Designing a minibinder against a bacterial DUF3837 domain-containing protein

Target, the DUF3837 domain-containing protein: MAVQDDHMIRNIQDVGRLIAKLLLHEQQPNYKLPEKEADYTEADRLFATIMKLAEEGKINEAENELYMGMVEDDVDYLELALTFYLYLNDMDGDFLDDNGYSREEVLEGMKDLASDWGVTGLEAF

Starting binder: PSERERARLIRIARRSERKARRQKARLVEKFEAGEIDEATFRRKVRKVIDWFERHMAWIAERLAQ

Backbone model:
């Protein structure tokens, strides 16, 4: 339903802001690539890869690459992951569904990410 | 694969099962409510199965390395 989707969109935004405040000391995640590809780090290459896959509608593949490439004690990877999930949250719900995903899975992914980084208490979201 | 990589792949596999089960359940609910016809239901369920099989093959390939 459209009302349920609107509530979940906001809920995901709130979770993203909460994680960013607690773990990144930022108001909002905002991962950005360098202008030159020659300056890319491993994290930059991962971010570029998952964003390209998501743009192509290969959303589950993008999420899998994120999970395999994640560096658990590097906040740059946390920030790129949060930026990725918030990007997915900006997508239309029908587009997510047509590509074997859903908005519920965005929320689930963010909760799993938070849990991996030691944040608890998000079960209510 | 390393121990860490194997654990990540297993978690992905479990998550993929939950996703497929959830998507099928939603399609069944829509079909029973009359929101989609049988042809649409069959086509969308086939898409879920196809995606799930590709995903599991990807996982199996990485576990075999």
């Amino acid at each position: 339903m459209a009302v349920q989707d609107d509530h979940m969109i906001r809920n995901i935004q709130d979770v993203g802001r909460l994680i960013a405040k607690l773990l990144l000391h930022e108001q909002q995640p905002n991962y950005k690539l360098p202008e030159k590809e020659a300056d890319y780090t491993e994290a930059d290459r991962l971010f570029a890869t998952i964003m390209k896959l998501a743009e192509e509608g290969k959303i589950n593949e993008a999420e899998n690459e994120l999970y395999m490439g994640m560096v658990e004690d590097d906040v740059d990877y946390l920030e790129l992951a949060l930026t990725f999930y918030l990007y997915l949250n900006d997508m239309d719900g029908d587009f997510l569904d047509d590509n074997g995903y859903s908005r519920e899975e965005v929320l689930e992914g963010m909760k799993d990410l938070a849990s991996d980084w030691g944040v608890t208490g998000l079960e209510a979201f | 694969p390393s121990e860490r990589e194997r654990a990540r792949l297993i978690r992905i596999a479990r998550r993929s099962e939950r996703k497929a089960r959830r998507q099928k359940a939603r399609l069944v609910e829509k079909f029973e409510a009359g929101e989609i016809d049988e042809a649409t239901f069959r086509r969308k369920v086939r898409k879920v199965i196809d995606w799930f099989e590709r995903h599991m093959a990807w996982i199996a390939e990485r576990l075999a390395q």

All structures and binding outcomes here are computed predictions, not measurements.

Trial 1. Problem: On the binder's first helix, R15 and K19 both form salt bridges with target E63, and hydrogen-bond to target N64 and N60, respectively. How does R15M/K19R compare with the starting design, our first reference? Solution: Predicted affinity is about the same, so the reference stays. M15 rests against target Y67, while R19 keeps the bridge to E63. The new nonpolar contact may offset the lost polar ones.

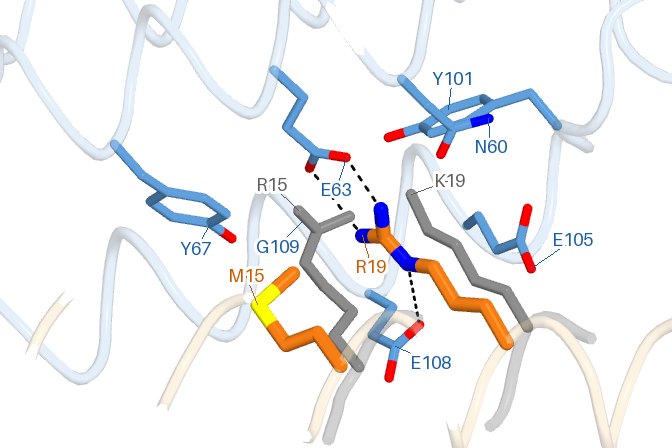
R15M/K19R near target E63, Y67 and E105, with old side chains in gray, new ones in orange and target residues in blue. In every panel, a dashed line is a polar contact in that particular model; the discussion ignores those that don't recur across predictions.

Trial 2. Problem: Besides bonding to target N60 and E63, binder K19 lies against target Y101 and E105. What happens with K19M, similar in length but uncharged? Solution: The variant is predicted to bind worse and is dropped. No reliable bound arrangement emerges, so its contacts are unknown, but methionine cannot form a salt bridge, which may explain the loss.

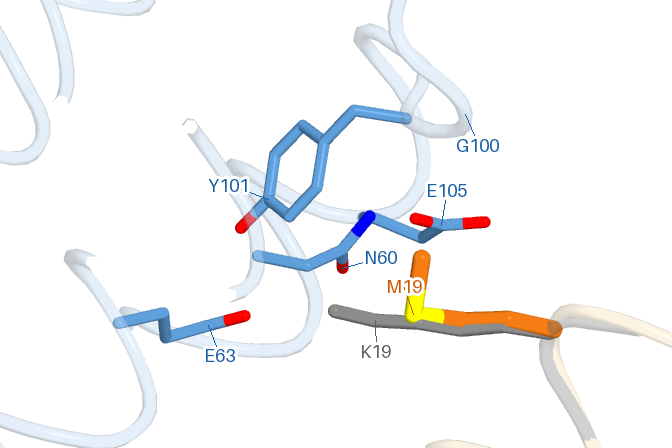
K19M laid onto the reference pose, beside target N60, E63, Y101 and E105.

Trial 3. Problem: R15Y/K19R replaces both binder partners of target E63, this time with a ring at position 15. What should we expect? Solution: Predicted affinity decreases, and the binder's placement becomes uncertain. Only position 15 differs from trial 1, which suggests that bulky, rigid tyrosine fits here less easily than flexible methionine.

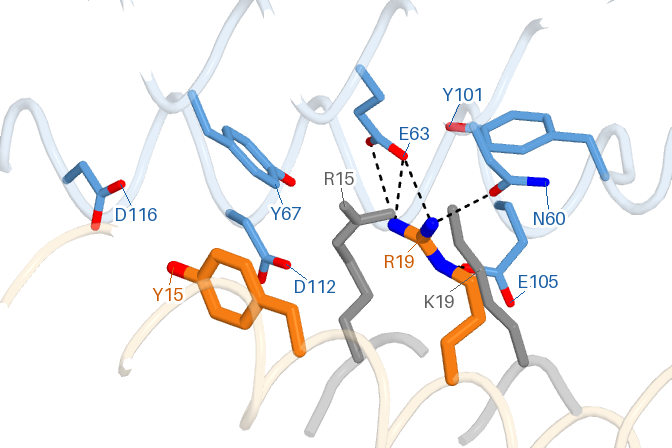
R15Y/K19R with target E63, Y67, E105 and D112.

Trial 4. Problem: Farther along the first helix, binder R26 pairs with target D97. What does reversing its charge with R26E do? Solution: The edit is predicted to destabilize the complex. There is no trustworthy structure to inspect, but glutamate would plausibly be repelled by target D97 and nearby E104.

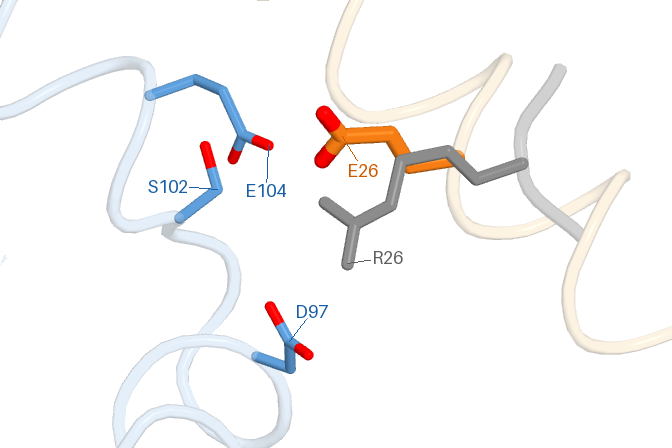
R26E with target D97, S102 and E104.

Trial 5. Problem: K19S puts a small polar side chain where the binder's lysine reaches target N60, E63, Y101 and E105. How does it fare? Solution: This variant is expected to be a weaker binder, and it has no well-defined position on the target. Serine and methionine differ in size and polarity, yet both lose ground, pointing to the missing positive charge as a shared cause.

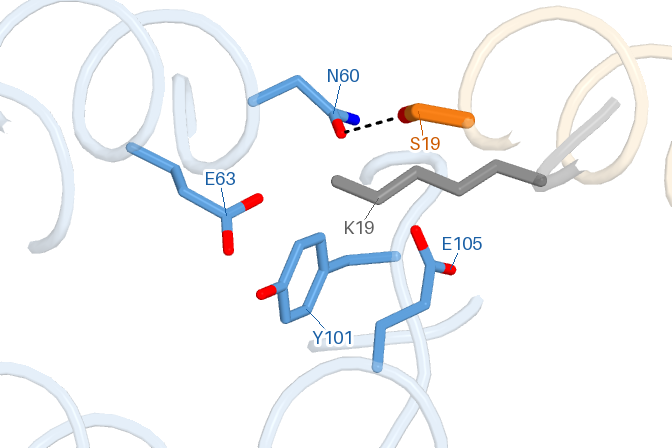
K19S among target N60, E63, Y101 and E105.

Trial 6. Problem: R26N exchanges the binder arginine that bridges to target D97 for a neutral amide. Which way does the prediction go? Solution: The edit is predicted to be neutral and is not kept. N26 only grazes target E104, while binder K47 gains a salt bridge to target D98. Read alongside trial 4, this suggests that the D97 bridge can be spared, whereas a negative charge here is costly.

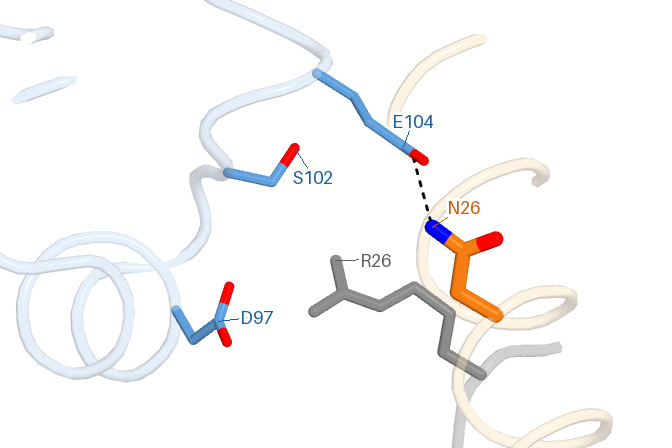
R26N beside target D97, S102 and E104.

Trial 7. Problem: On the binder's second helix, W51 leans on target N60. What follows from W51H, with its smaller, more polar ring? Solution: Predicted affinity hardly changes, and the reference stands. The binder shifts, with H51 touching target E61 and hydrogen-bonding to N64, while binder L9 and I12 leave target M68. New polar contacts may roughly balance the lost hydrophobic packing.

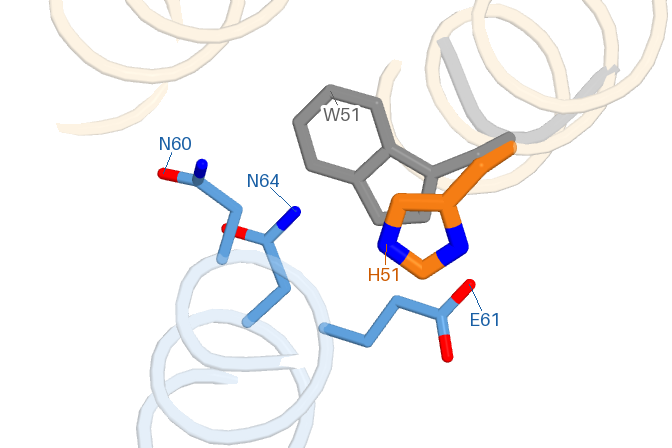
W51H near target N60, E61 and N64, with the old binder laid onto the new pose.

Trial 8. Problem: Binder Q23 hydrogen-bonds to the backbone of target G100, and binder R62 just brushes target M68. What comes of making both hydrophobic with Q23M/R62W? Solution: The pair is predicted to be deleterious, leaving no dependable model of the complex. Methionine cannot donate glutamine's hydrogen bond, and tryptophan may be hard to accommodate, but the two effects cannot be separated.

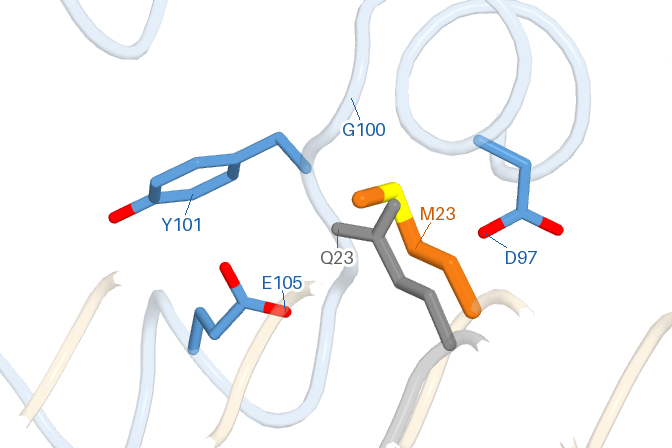
Q23M with target D97, G100, Y101 and E105.

Trial 9. Problem: R62K keeps the charge of the binder residue that skims target M68. What is the effect? Solution: The variant is predicted to bind about as well as the reference and is set aside. K62 makes no lasting contact with the target, as suits a position on the fringe of the interface.

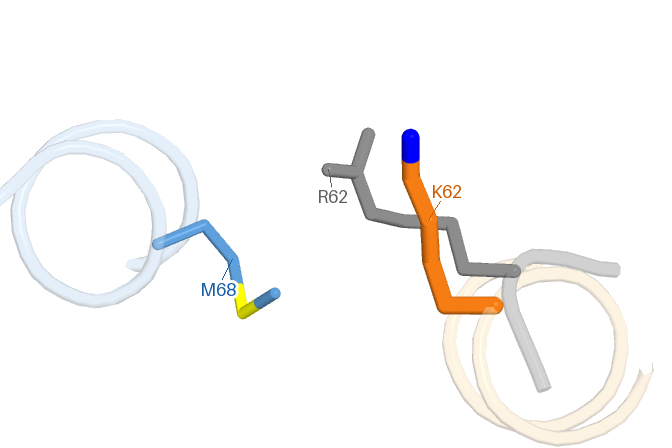
R62K and target M68.

Trial 10. Problem: Binder R22 lies against target E104 and forms salt bridges with E105 and E108. How does R22Y change things? Solution: Predicted affinity decreases, and the binder cannot be placed with confidence. Tyrosine offers bulk and a hydroxyl, but this cluster of glutamates probably calls for a positive charge.

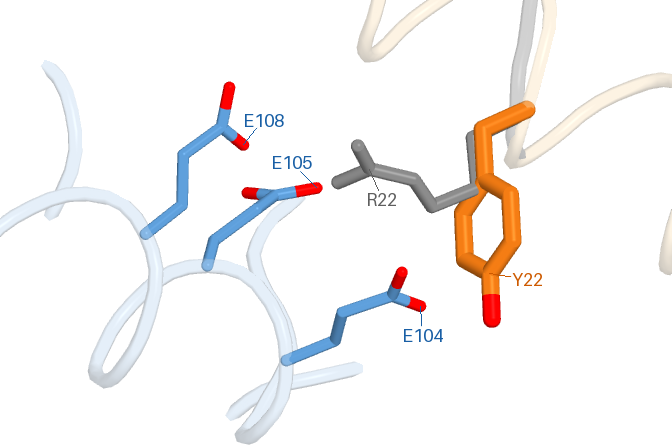
R22Y laid onto the reference pose, near target E104, E105 and E108.

Trial 11. Problem: R22P/W58Y replaces that same arginine along with the binder tryptophan resting on target N64. What is the result? Solution: The variant is predicted to bind worse, with no clear binding geometry. Proline removes the charge and tends to disrupt a helix, making it the likelier culprit, although W58Y is not tested alone.

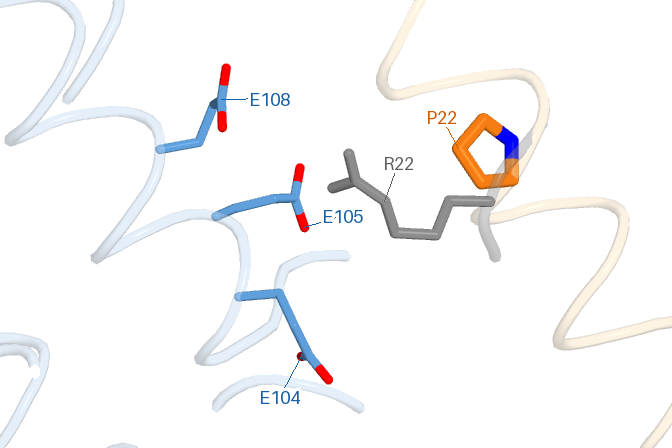
R22P with target E104, E105 and E108.

Trial 12. Problem: Binder R11 makes a salt bridge with target D116. What does the shorter, uncharged side chain of R11T bring? Solution: The edit is predicted to be neutral, so the starting design remains the reference. T11 sits against target Y67, and binder K47 and W51 pick up target D98 and G100, respectively. These gains may make up for the bridge.

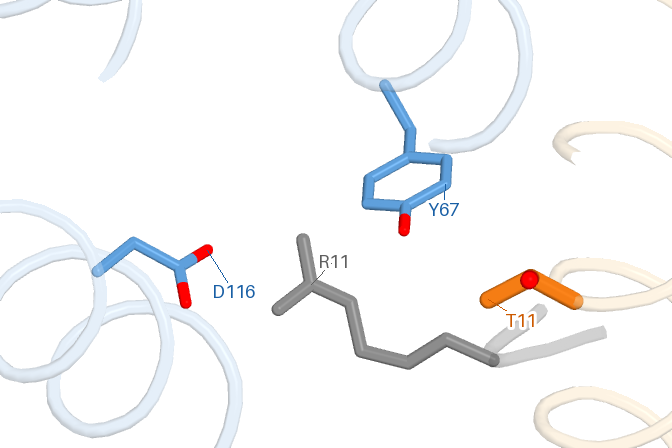
R11T beside target Y67 and D116.

Trial 13. Problem: Binder K19 contacts target N60, E63, Y101 and E105, whereas K47, on the binder's second helix, has no steady partner. What happens with K19R/K47R? Solution: The pair is predicted to be beneficial, and this design becomes the reference. R19 bridges to both target E63 and E108, and R47 lies against target D98 and forms a salt bridge with it. Arginine's longer reach and broad charged group probably help it engage these carboxylates. Neither edit is tested alone, so the credit belongs to the pair.

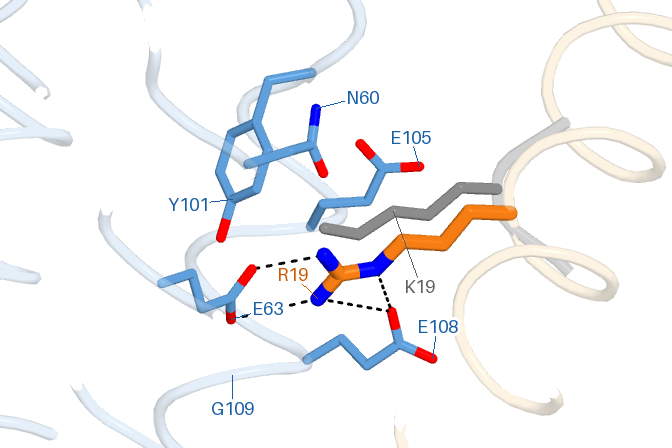
K19R among target N60, E63, E105 and E108.

Trial 14. Problem: In the new reference, binder L9 touches target M68, and binder R22 still pairs with target E105 and E108. Where does L9N/R22G lead? Solution: These edits are predicted to destabilize the complex and are discarded. The modelled placement is too uncertain to show contacts. Lost hydrophobic packing, lost charge and glycine's tendency to loosen a helix could each contribute.

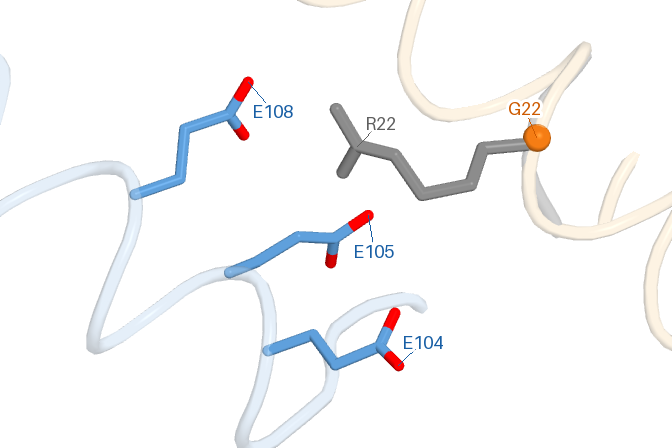
R22G laid onto the reference pose, beside target E104, E105 and E108.

Trial 15. Problem: H55, on the binder's second helix, now rests on target N60 and hydrogen-bonds to N64. What does H55F do by making the ring nonpolar? Solution: Predicted affinity increases greatly, and the variant becomes the reference. The binder shifts, and F55 nestles against target N64, Y67 and M68, while binder R15 gains contacts with target Y67 and D112. Covering the tyrosine and methionine with a hydrophobic ring seems to be worth more than the lost hydrogen bond, though the repositioning may also contribute.

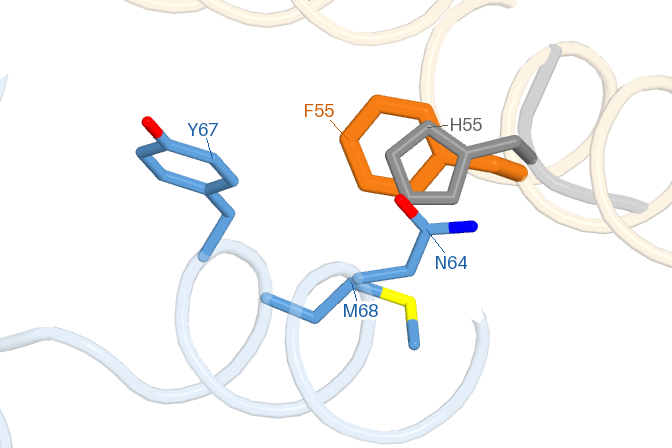
H55F near target N64, Y67 and M68, with the old binder laid onto the new pose.

Trial 16. Problem: Binder R18 now bridges to target E108 and D112, while binder R19 bridges to target E63 and hydrogen-bonds to N60 and N64. How does R18A/R19T fare? Solution: It is expected to be a far weaker binder and is not kept. A18 has no stable contact, and T19 merely touches target E105. Other binder arginines change partners, but apparently cannot make up for two lost charges facing an acidic surface. Each edit's share is unknown.

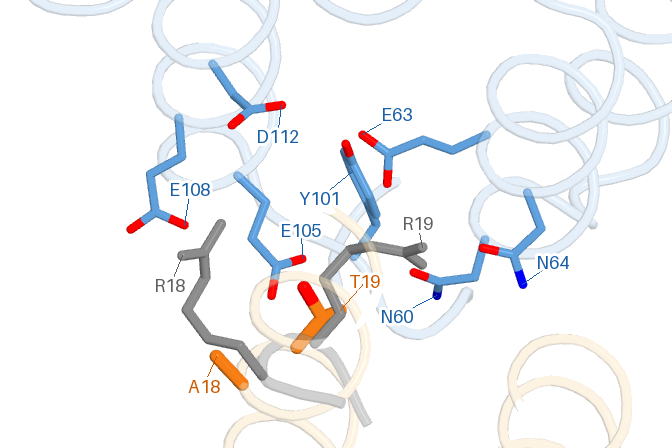
R18A/R19T with target E63, N64, E105, E108 and D112.

The best design overall carries K19R/K47R/H55F and is predicted to bind far better than the start: PSERERARLIRIARRSERRARRQKARLVEKFEAGEIDEATFRRKVRRVIDWFERFMAWIAERLAQ

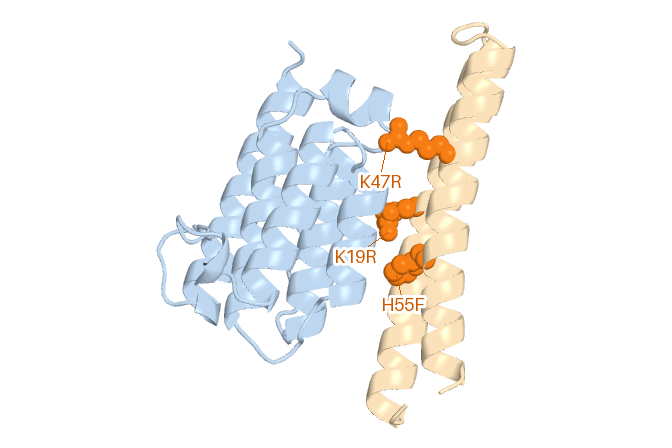
The whole final complex, with the target in pale blue, the binder in pale orange and the side chains of K19R/K47R/H55F as orange spheres.

What, then, does this target want? The predictions favor a first helix that presents positive charges to its acidic surface. In the confidently modelled final complex, binder R18, R19 and R22 between them engage target E63, E105, E108 and D112, flanked by bridges from binder R8, R11, R15, R26 and K30. Single edits support the need for charge most clearly at binder positions 19 and 22. Positions 11, 15 and 26 tolerate certain neutral residues, at least in the starting design.

On the binder's second helix, the predictions favor phenylalanine at position 55, which joins binder I12 and W58 in covering target Y67 and M68. They also favor arginine at binder position 47 together with arginine at 19, with R47 ending up beside target G57 and E61. They argue against uncharged residues at binder positions 19 and 22, glutamate at 26 and tyrosine at 15, and strongly against removing R18 and R19 together.